# Designing a nanobody against a Streptomyces DUF6415 protein

The target is a DUF6415 family natural product biosynthesis protein from an unclassified Streptomyces, possibly a single domain of it.

Target sequence: MLGLLRRWAWTALDSEAVLDDVATALDGMTPSEEAIGTFVRRLRGHLMQLVDIAVSTRVRQKSAYADILIQQARALRAEEMPGGHHRGVPHLRRTAWFVSELLDQLVALGSIEGAA

Starting nanobody: QVQLVESGGGLVQAGGSLRLSCAASGRTSNITAMGWFRQAPGKEREFVAAIRWSSRITYYADSVKGRFTISRDNAKNTVYLQMNSLKPEDTAVYYCAAWDSRSVLDDWRTNPAYWGQGTQVTVSS

Folding the sequences together gives this model.
């Protein structure tokens, strides 16, 4: 019974890595200034994978809110990295929570199978 | 206007268990996630766990994974934190928190929009 699953959303997204990265960004521990940039880039990678899934599953046709999120995800990826530690940490957490919001919508709308 | 009321805190011996509850009331229709933070004396407040309202996706801090479980009531507007295998290091004031839909669209509201008053959890050796 364990056949090959369709590879679309599942093979394009490492959901455990996404969940772990979001939780780490929400943790009260403050990452080093050097680590912030690397972490933000990883979260932006997760974000663009979610956008690809949203577009390929036509989620914009189902939800105006999801369309807004996709537009803002693209804008967030294009933002310059904030300088300094105290500006970088809020940006990191905002990026992480944005990833969580888009993931939540995709699961709720059936674009990604929910099992979190 | 959302009010969060925590309950279930108390004193427990190491290795024991507690279950925290948080009930949300008021204008709850825009809540997108609820969760828990904690603050020990002399430390910064830290994230513990969160659950997304629609998808029920959960997030946990590394320090509590495998020991704590966040869940929500099917009747809505209540979340629970089941805390097992408690350690003295878990001693803190635990705060319920809620995010609303504006937290994503407004840069200055990425933190939880609403907070409870906190409930003390004390784990003795």
């Amino acid at each position: 019974m364990l056949g090959l699953l369709r590879r679309w959303a599942w093979t394009a997204l490492d959901s455990e890595a996404v969940l772990d990265d979001v939780a780490t960004a929400l943790d009260g521990m403050t990452p080093s200034e050097e680590a912030i940039g690397t972490f933000v880039r990883r979260l932006r990678g997760h974000l663009m994978q979610l956008v690809d899934i949203a577009v390929s599953t036509r989620v914009r046709q189902k939800s105006a809110y999801a369309d807004i999120l996709i537009q803002q995800a693209r804008a967030l990826r294009a933002e310059e990295m904030p300088g300094g530690h105290h500006r970088g940490v809020p940006h990191l957490r905002r990026t992480a929570w944005f990833v969580s919001e888009l993931l939540d919508q995709l699961v709720a709308l059936g674009s990604i199978e929910g099992a979190a | 206007q959302v009010q969060l009321v925590e309950s279930g805190g108390g004193l427990v011996q190491a290795g024991g268990s507690l279950r925290l509850s948080c009930a949300a009331s008021g204008r709850t229709s825009n809540i997108t996630a609820m969760g828990w933070f904690r603050q020990a004396p002399g430390k910064e407040r830290e994230f513990v766990a969160a659950i997304r309202w629609s998808s029920r996706i959960t997030y946990y801090a590394d320090s509590v994974k495998g020991r704590f479980t966040i869940s929500r009531d099917n009747a809505k507007n209540t979340v629970y934190l089941q805390m097992n295998s408690l350690k003295p290091e878990d001693t803190a004031v635990y705060y319920c928190a809620a995010w609303d839909s504006r937290s994503v669209l407004d840069d200055w509201r990425t933190n939880p929009a609403y907070w409870g008053q906190g409930t003390q959890v004390t784990v003795s050796s």

The target site is mostly helical, with hydrophobic residues (Leu26, Trp97, Phe98) among basic ones (Arg93, Arg94) and acidic ones (Glu101, Asp104). Numbering is sequential along each chain, and every substitution is in the binder. All structures and outcomes are computed, not measured.

## Variant 1

Ser55 to Trp and Ile57 to Val in CDR2 accompany Asp107 to Gln in CDR3. Ser55 hydrogen-bonds to target Asp104, Ile57 rests on target Leu103, and Asp107 grazes target Arg94.

The variant ranks far worse than the start and has no reliable pose. Tryptophan may be too bulky to replace serine, though its effect is not isolated.

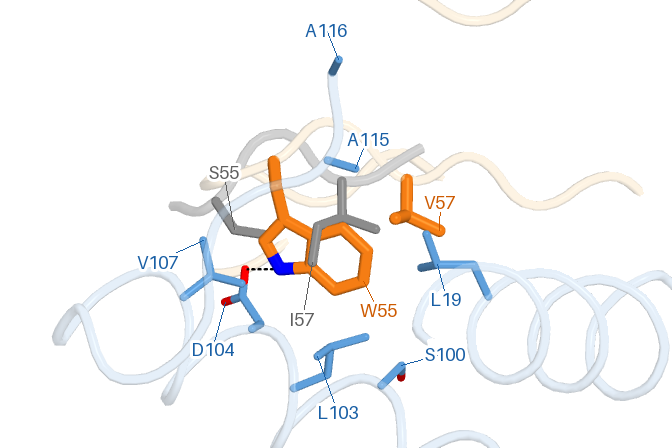
Ser55 to Trp and Ile57 to Val near target Leu103 and Asp104, with old side chains gray, new ones orange and target residues blue. Here and below, any dashes link polar atoms that lie close in one sampled model; a bond that most other predictions lack is treated as absent in the text.

## Variant 2

Arg52 to Lys joins Leu105 to Met and Asp107 to Leu. Arg52, in CDR2, forms salt bridges with target Glu101 and Asp104. Leu105 contacts target Tyr65, and Asp107 skims target Arg94.

Predicted binding is reduced, and the pose is uncertain. Lysine keeps the charge but may not span both acids as arginine does.

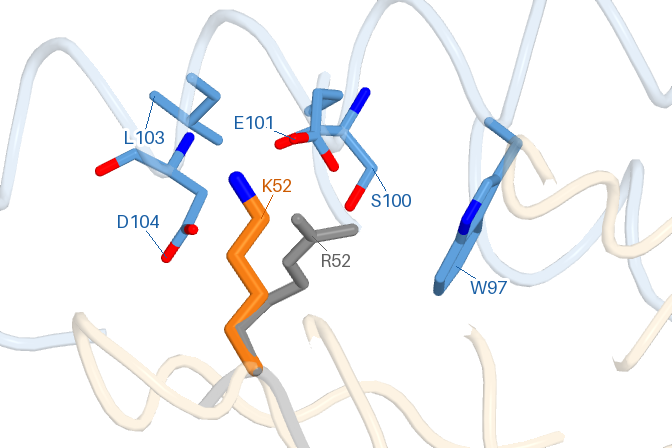
Arg52 to Lys, overlaid on the earlier pose beside target Glu101 and Asp104.

## Variant 3

Val104 to Trp enlarges a CDR3 residue lying against target Phe98 and Glu101.

This alone makes predicted binding far weaker. No dependable pose emerges, but the indole probably overfills a space suited to valine.

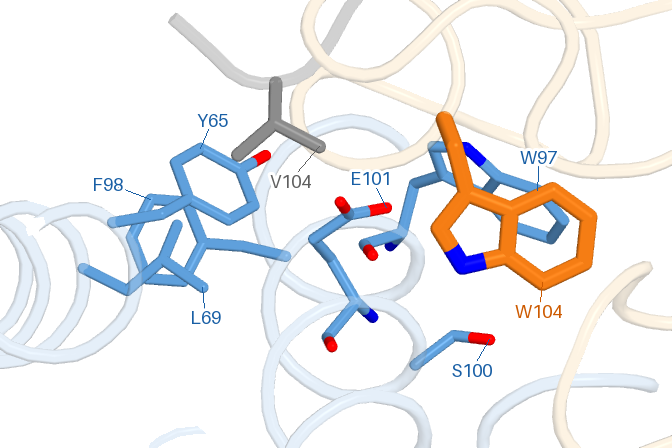
Val104 to Trp, overlaid on the earlier pose near target Phe98 and Glu101.

## Variant 4

Arg52 to Lys returns with Thr58 to Val and Leu105 to Trp. Arg52 bridges target Glu101 and Asp104, Thr58 has no steady contact, and Leu105 meets target Tyr65.

The combination ranks far worse and cannot be placed reliably. Losing arginine is again a plausible cause, although the other substitutions may contribute.

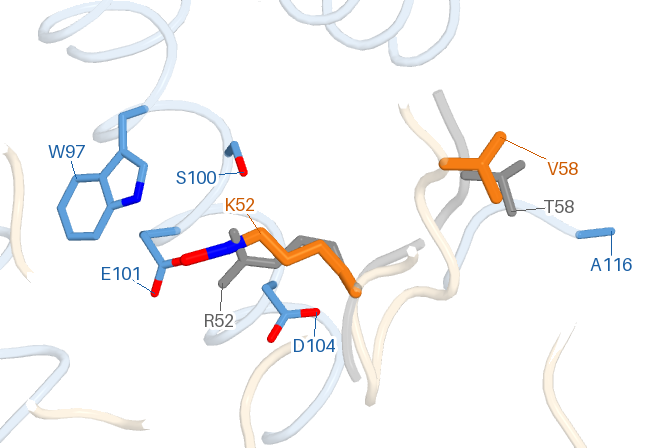
Arg52 to Lys and Thr58 to Val, with target Trp97, Glu101 and Asp104.

## Variant 5

Asp106 to Lys reverses the charge of a CDR3 residue with no persistent target contact.

Predicted binding is improved, and this becomes the running best. Lys106 only brushes target Arg94, while binder Asp62 gains a backbone hydrogen bond to target Asp27. The direct contact explains little; perhaps relieving repulsion with neighboring binder Asp107 settles the loop.

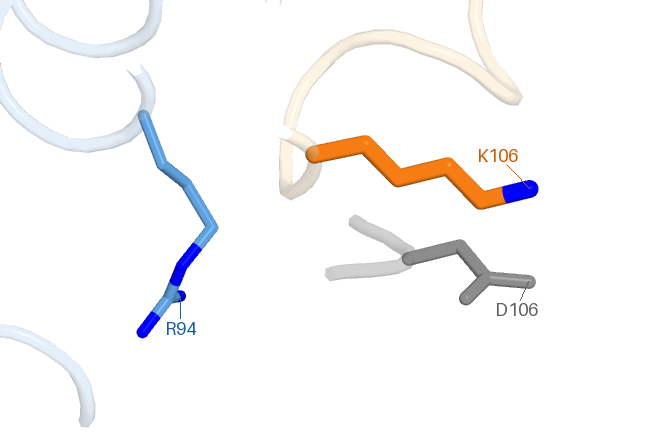
Asp106 to Lys near target Arg94, with the old binder overlaid on the new pose.

## Variant 6

Trp99 to Val and Ser103 to Tyr alter CDR3. Trp99 lies against target Trp97, which Ser103 touches lightly.

The variant is expected to be a far weaker binder. Val99 still meets target Trp97, but Tyr103 has no steady partner. Binder Thr32 gains a hydrogen bond to target Glu101, while binder Asp107 loses the running best's salt bridge to target Arg93. Valine may cover the target's indole poorly, or tyrosine may displace the loop.

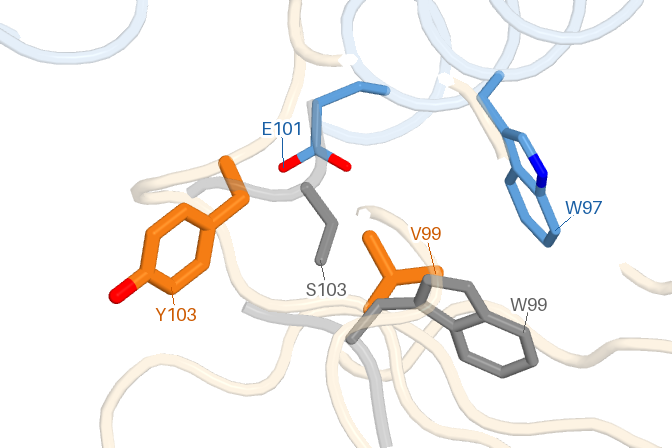
Trp99 to Val and Ser103 to Tyr, with target Trp97 and Glu101.

## Variant 7

Thr32 to Ser removes a methyl group from a CDR1 residue resting on target Glu101.

Predicted binding is weaker. Ser32 makes only glancing contact with target Glu101 and Asp104, suggesting that the methyl supplies useful packing.

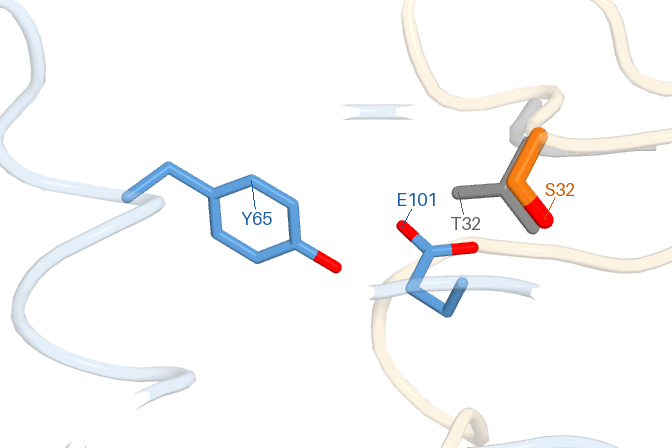
Thr32 to Ser, with target Tyr65 and Glu101.

## Variant 8

Lys106 to Tyr replaces a residue that just reaches target Arg94.

The result ranks worse. Tyr106 is equally peripheral, but binder Arg52 and Asp107 lose their salt bridges to target Asp104 and Arg93, respectively. Position 106 therefore seems to act indirectly.

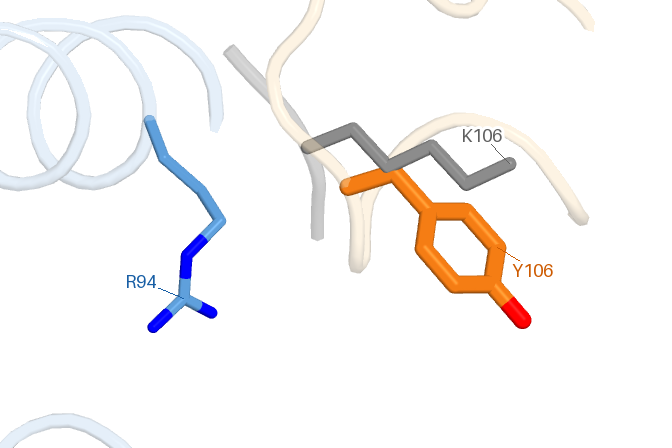
Lys106 to Tyr beside target Arg94.

## Variant 9

Arg52 to Asn comes with Asp107 to Glu. Arg52 pairs with target Glu101 and Asp104, and Asp107 with target Arg93.

Predicted binding is greatly reduced, leaving no trustworthy pose. Neutral asparagine cannot form salt bridges, and the longer glutamate may misplace its charge; either could be responsible.

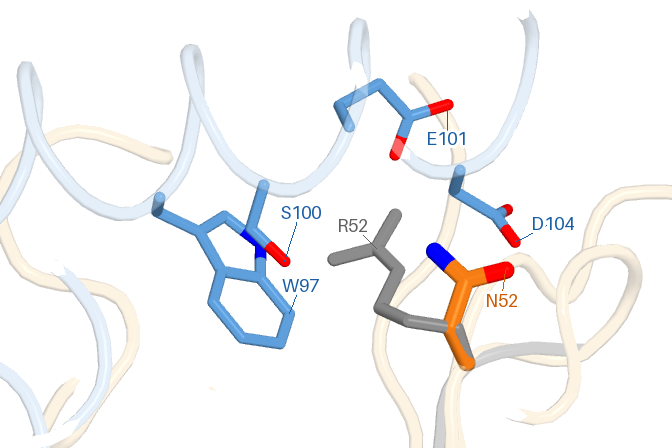
Arg52 to Asn, overlaid on the earlier pose near target Glu101 and Asp104.

## Variant 10

The substitutions are Ser55 to His, Leu105 to Ser and Trp108 to Leu. Ser55 hydrogen-bonds to target Asp104, Leu105 now contacts target Gln72 and Phe98, and Trp108 in CDR3 covers target Leu26, Arg93 and Trp97.

This variant is predicted to bind far worse, and its placement is unresolved. Crowding at 55 and lost CDR3 packing are both possible causes.

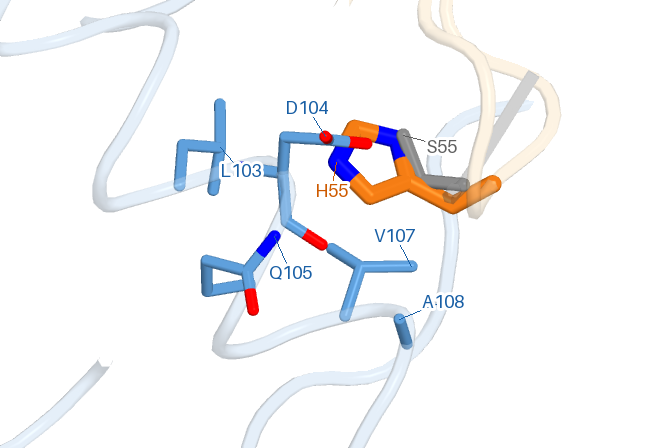
Ser55 to His, overlaid on the earlier pose near target Asp104 and Val107.

## Variant 11

Ser54 to Tyr in CDR2 joins Leu105 to Asp and Trp108 to Phe. Ser54 skims target Asp104, Gln105 and Ala108. Leu105 meets target Gln72 and Phe98, and Trp108 meets target Leu26, Arg93 and Trp97.

The variant ranks better, so all three carry forward. Tyr54 makes a backbone hydrogen bond to target Asp104 and rests on target Ala108. Asp105 gains a salt bridge and a backbone hydrogen bond with target Arg94, while Phe108 keeps tryptophan's partners. The new charge pair plausibly helps, but no substitution can be credited alone.

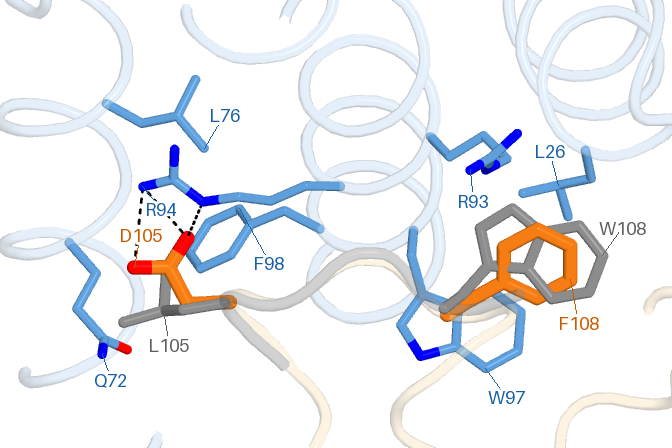
Trp108 to Phe and Leu105 to Asp, with target Leu26, Arg93, Arg94 and Trp97.

## Variant 12

Ser103 to Thr adds a methyl group to a residue grazing target Trp97.

Predicted binding is essentially unchanged, and the running best keeps serine. Thr103 makes the same faint contact, so the methyl apparently adds little.

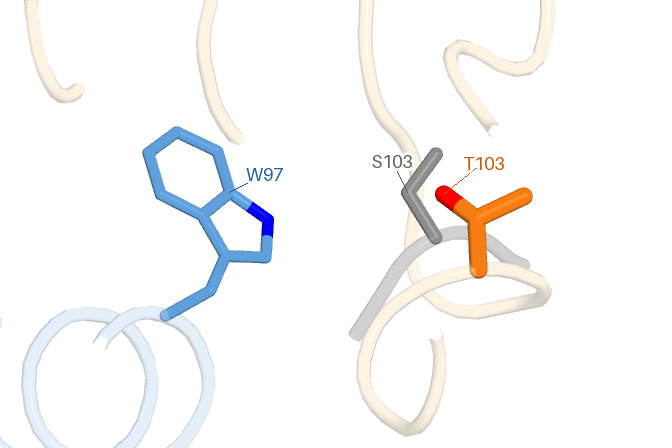
Ser103 to Thr beside target Trp97.

## Variant 13

Lys106 to Asp restores the starting residue where lysine lightly touches target Arg94 and Trp97.

The variant ranks far worse, with no reliable pose. Consecutive aspartates at binder positions 105 to 107 may repel one another and distort the loop. Charge balance would also explain why lysine outranks neutral tyrosine.

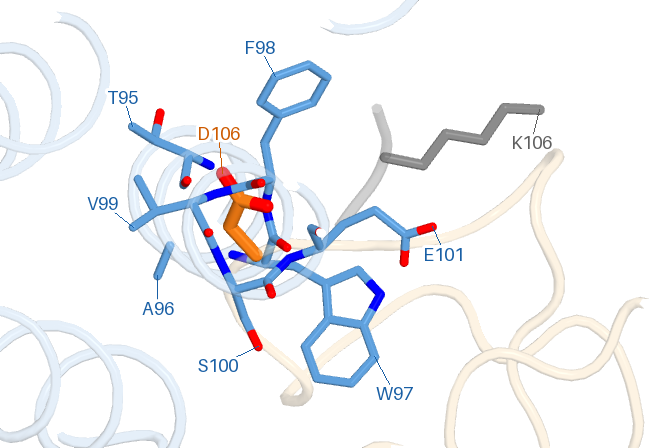
Lys106 to Asp, overlaid on the earlier pose with target Trp97 and Phe98.

## Variant 14

Arg52 to Asp changes a residue that lies on target Trp97, hydrogen-bonds to target Ser100 and bridges target Glu101 and Asp104.

Predicted binding is far weaker, and the complex is poorly defined. Here position 52 is isolated. Aspartate lacks arginine's reach and probably repels the target's acids.

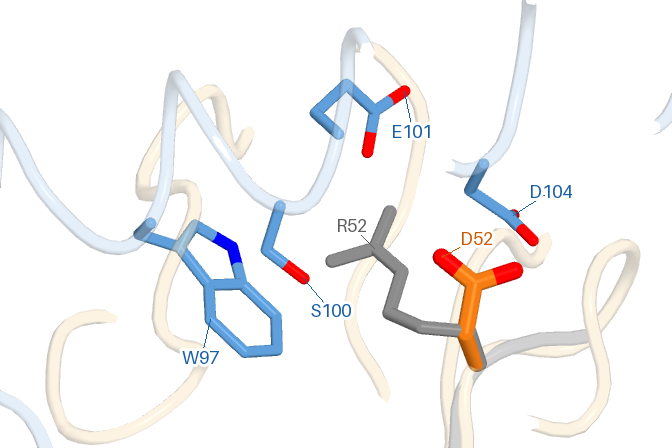
Arg52 to Asp, overlaid on the earlier pose beside target Glu101 and Asp104.

## Variant 15

Tyr54 to Ser accompanies Phe108 to Pro. Tyr54 contacts target Asp104 and Ala108, and Phe108 contacts target Leu26, Arg93 and Trp97.

The variant is predicted to bind better and becomes the running best. Ser54 returns to light contact, Pro108 keeps phenylalanine's partners, and binder Arg109 gains a hydrogen bond to the backbone of target Leu26, although binder Thr32 loses one to target Glu101. Proline may stiffen the loop favorably, but its effect is not separated from serine's.

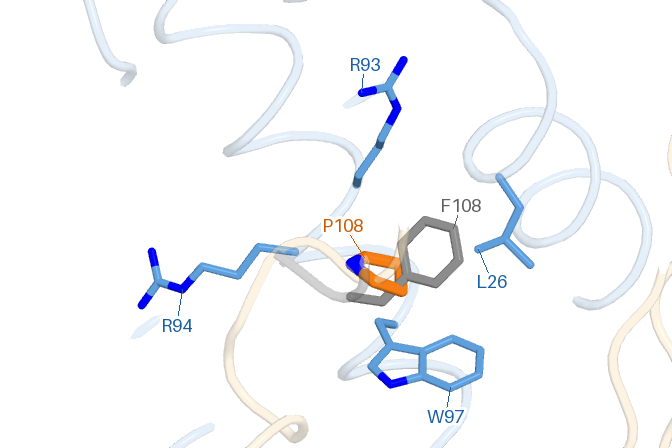
Phe108 to Pro among target Leu26, Arg93 and Trp97.

## Variant 16

Tyr59 to Ser comes with Lys106 to Phe and Asp107 to Met. Tyr59, in CDR2, lies across target Leu19, Val22, Ala23 and Leu26 and hydrogen-bonds to target Ser100. Lys106 brushes target Arg94 and Trp97, and Asp107 pairs with target Arg93.

The combination ranks far worse and yields no dependable pose. Losing the ring's broad packing, the loop's charges, or both could account for this.

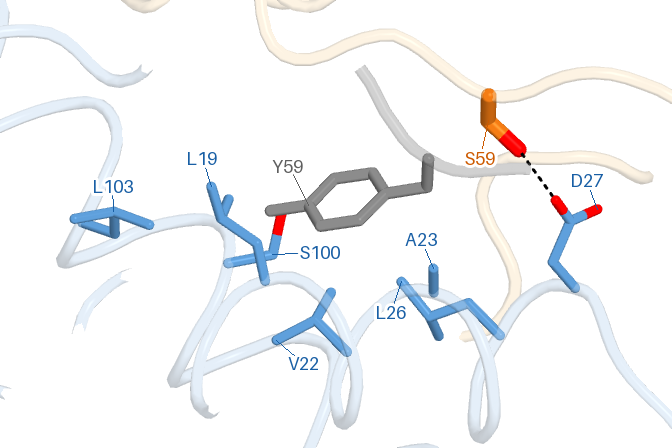
Tyr59 to Ser, with target Leu19, Val22, Leu26 and Ser100.

## What this target wants from a binder

The overall best is variant 15, which is predicted to bind far better than the start. Its net substitutions are Leu105 to Asp, Asp106 to Lys and Trp108 to Pro.

Final sequence: QVQLVESGGGLVQAGGSLRLSCAASGRTSNITAMGWFRQAPGKEREFVAAIRWSSRITYYADSVKGRFTISRDNAKNTVYLQMNSLKPEDTAVYYCAAWDSRSVDKDPRTNPAYWGQGTQVTVSS

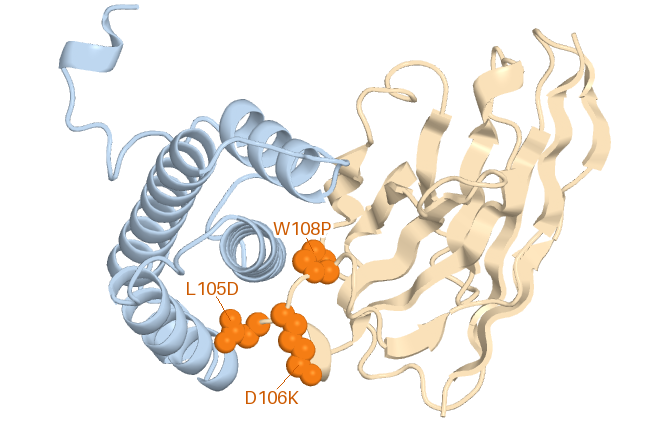
The final complex, with the target pale blue, the binder pale orange and side chains that differ from the start as orange spheres.

The predictions favor a binder that complements both charged patches. Binder Arg52 bridges target Glu101 and Asp104, with a small hydrogen-bonding Ser55 nearby. Binder Asp105 and Asp107 pair with target Arg94 and Arg93, while lysine is preferred between them at 106 despite little direct contact.

For packing, the models favor aromatic binder Tyr59 across the target's Leu19 to Leu26 stretch, binder Trp99 against target Trp97, and compact, branched side chains at binder positions 32 and 104. Binder position 108 needs no aromatic ring, since proline reaches the same partners. The evidence for positions 55, 59, 99, 105, 107 and 108 rests on contacts and combined substitutions, so it is less certain.

The predictions argue against replacing the binder's Arg52, putting bulk at 55 or 104, trimming 32, 59 or 99, and placing an acid at 106.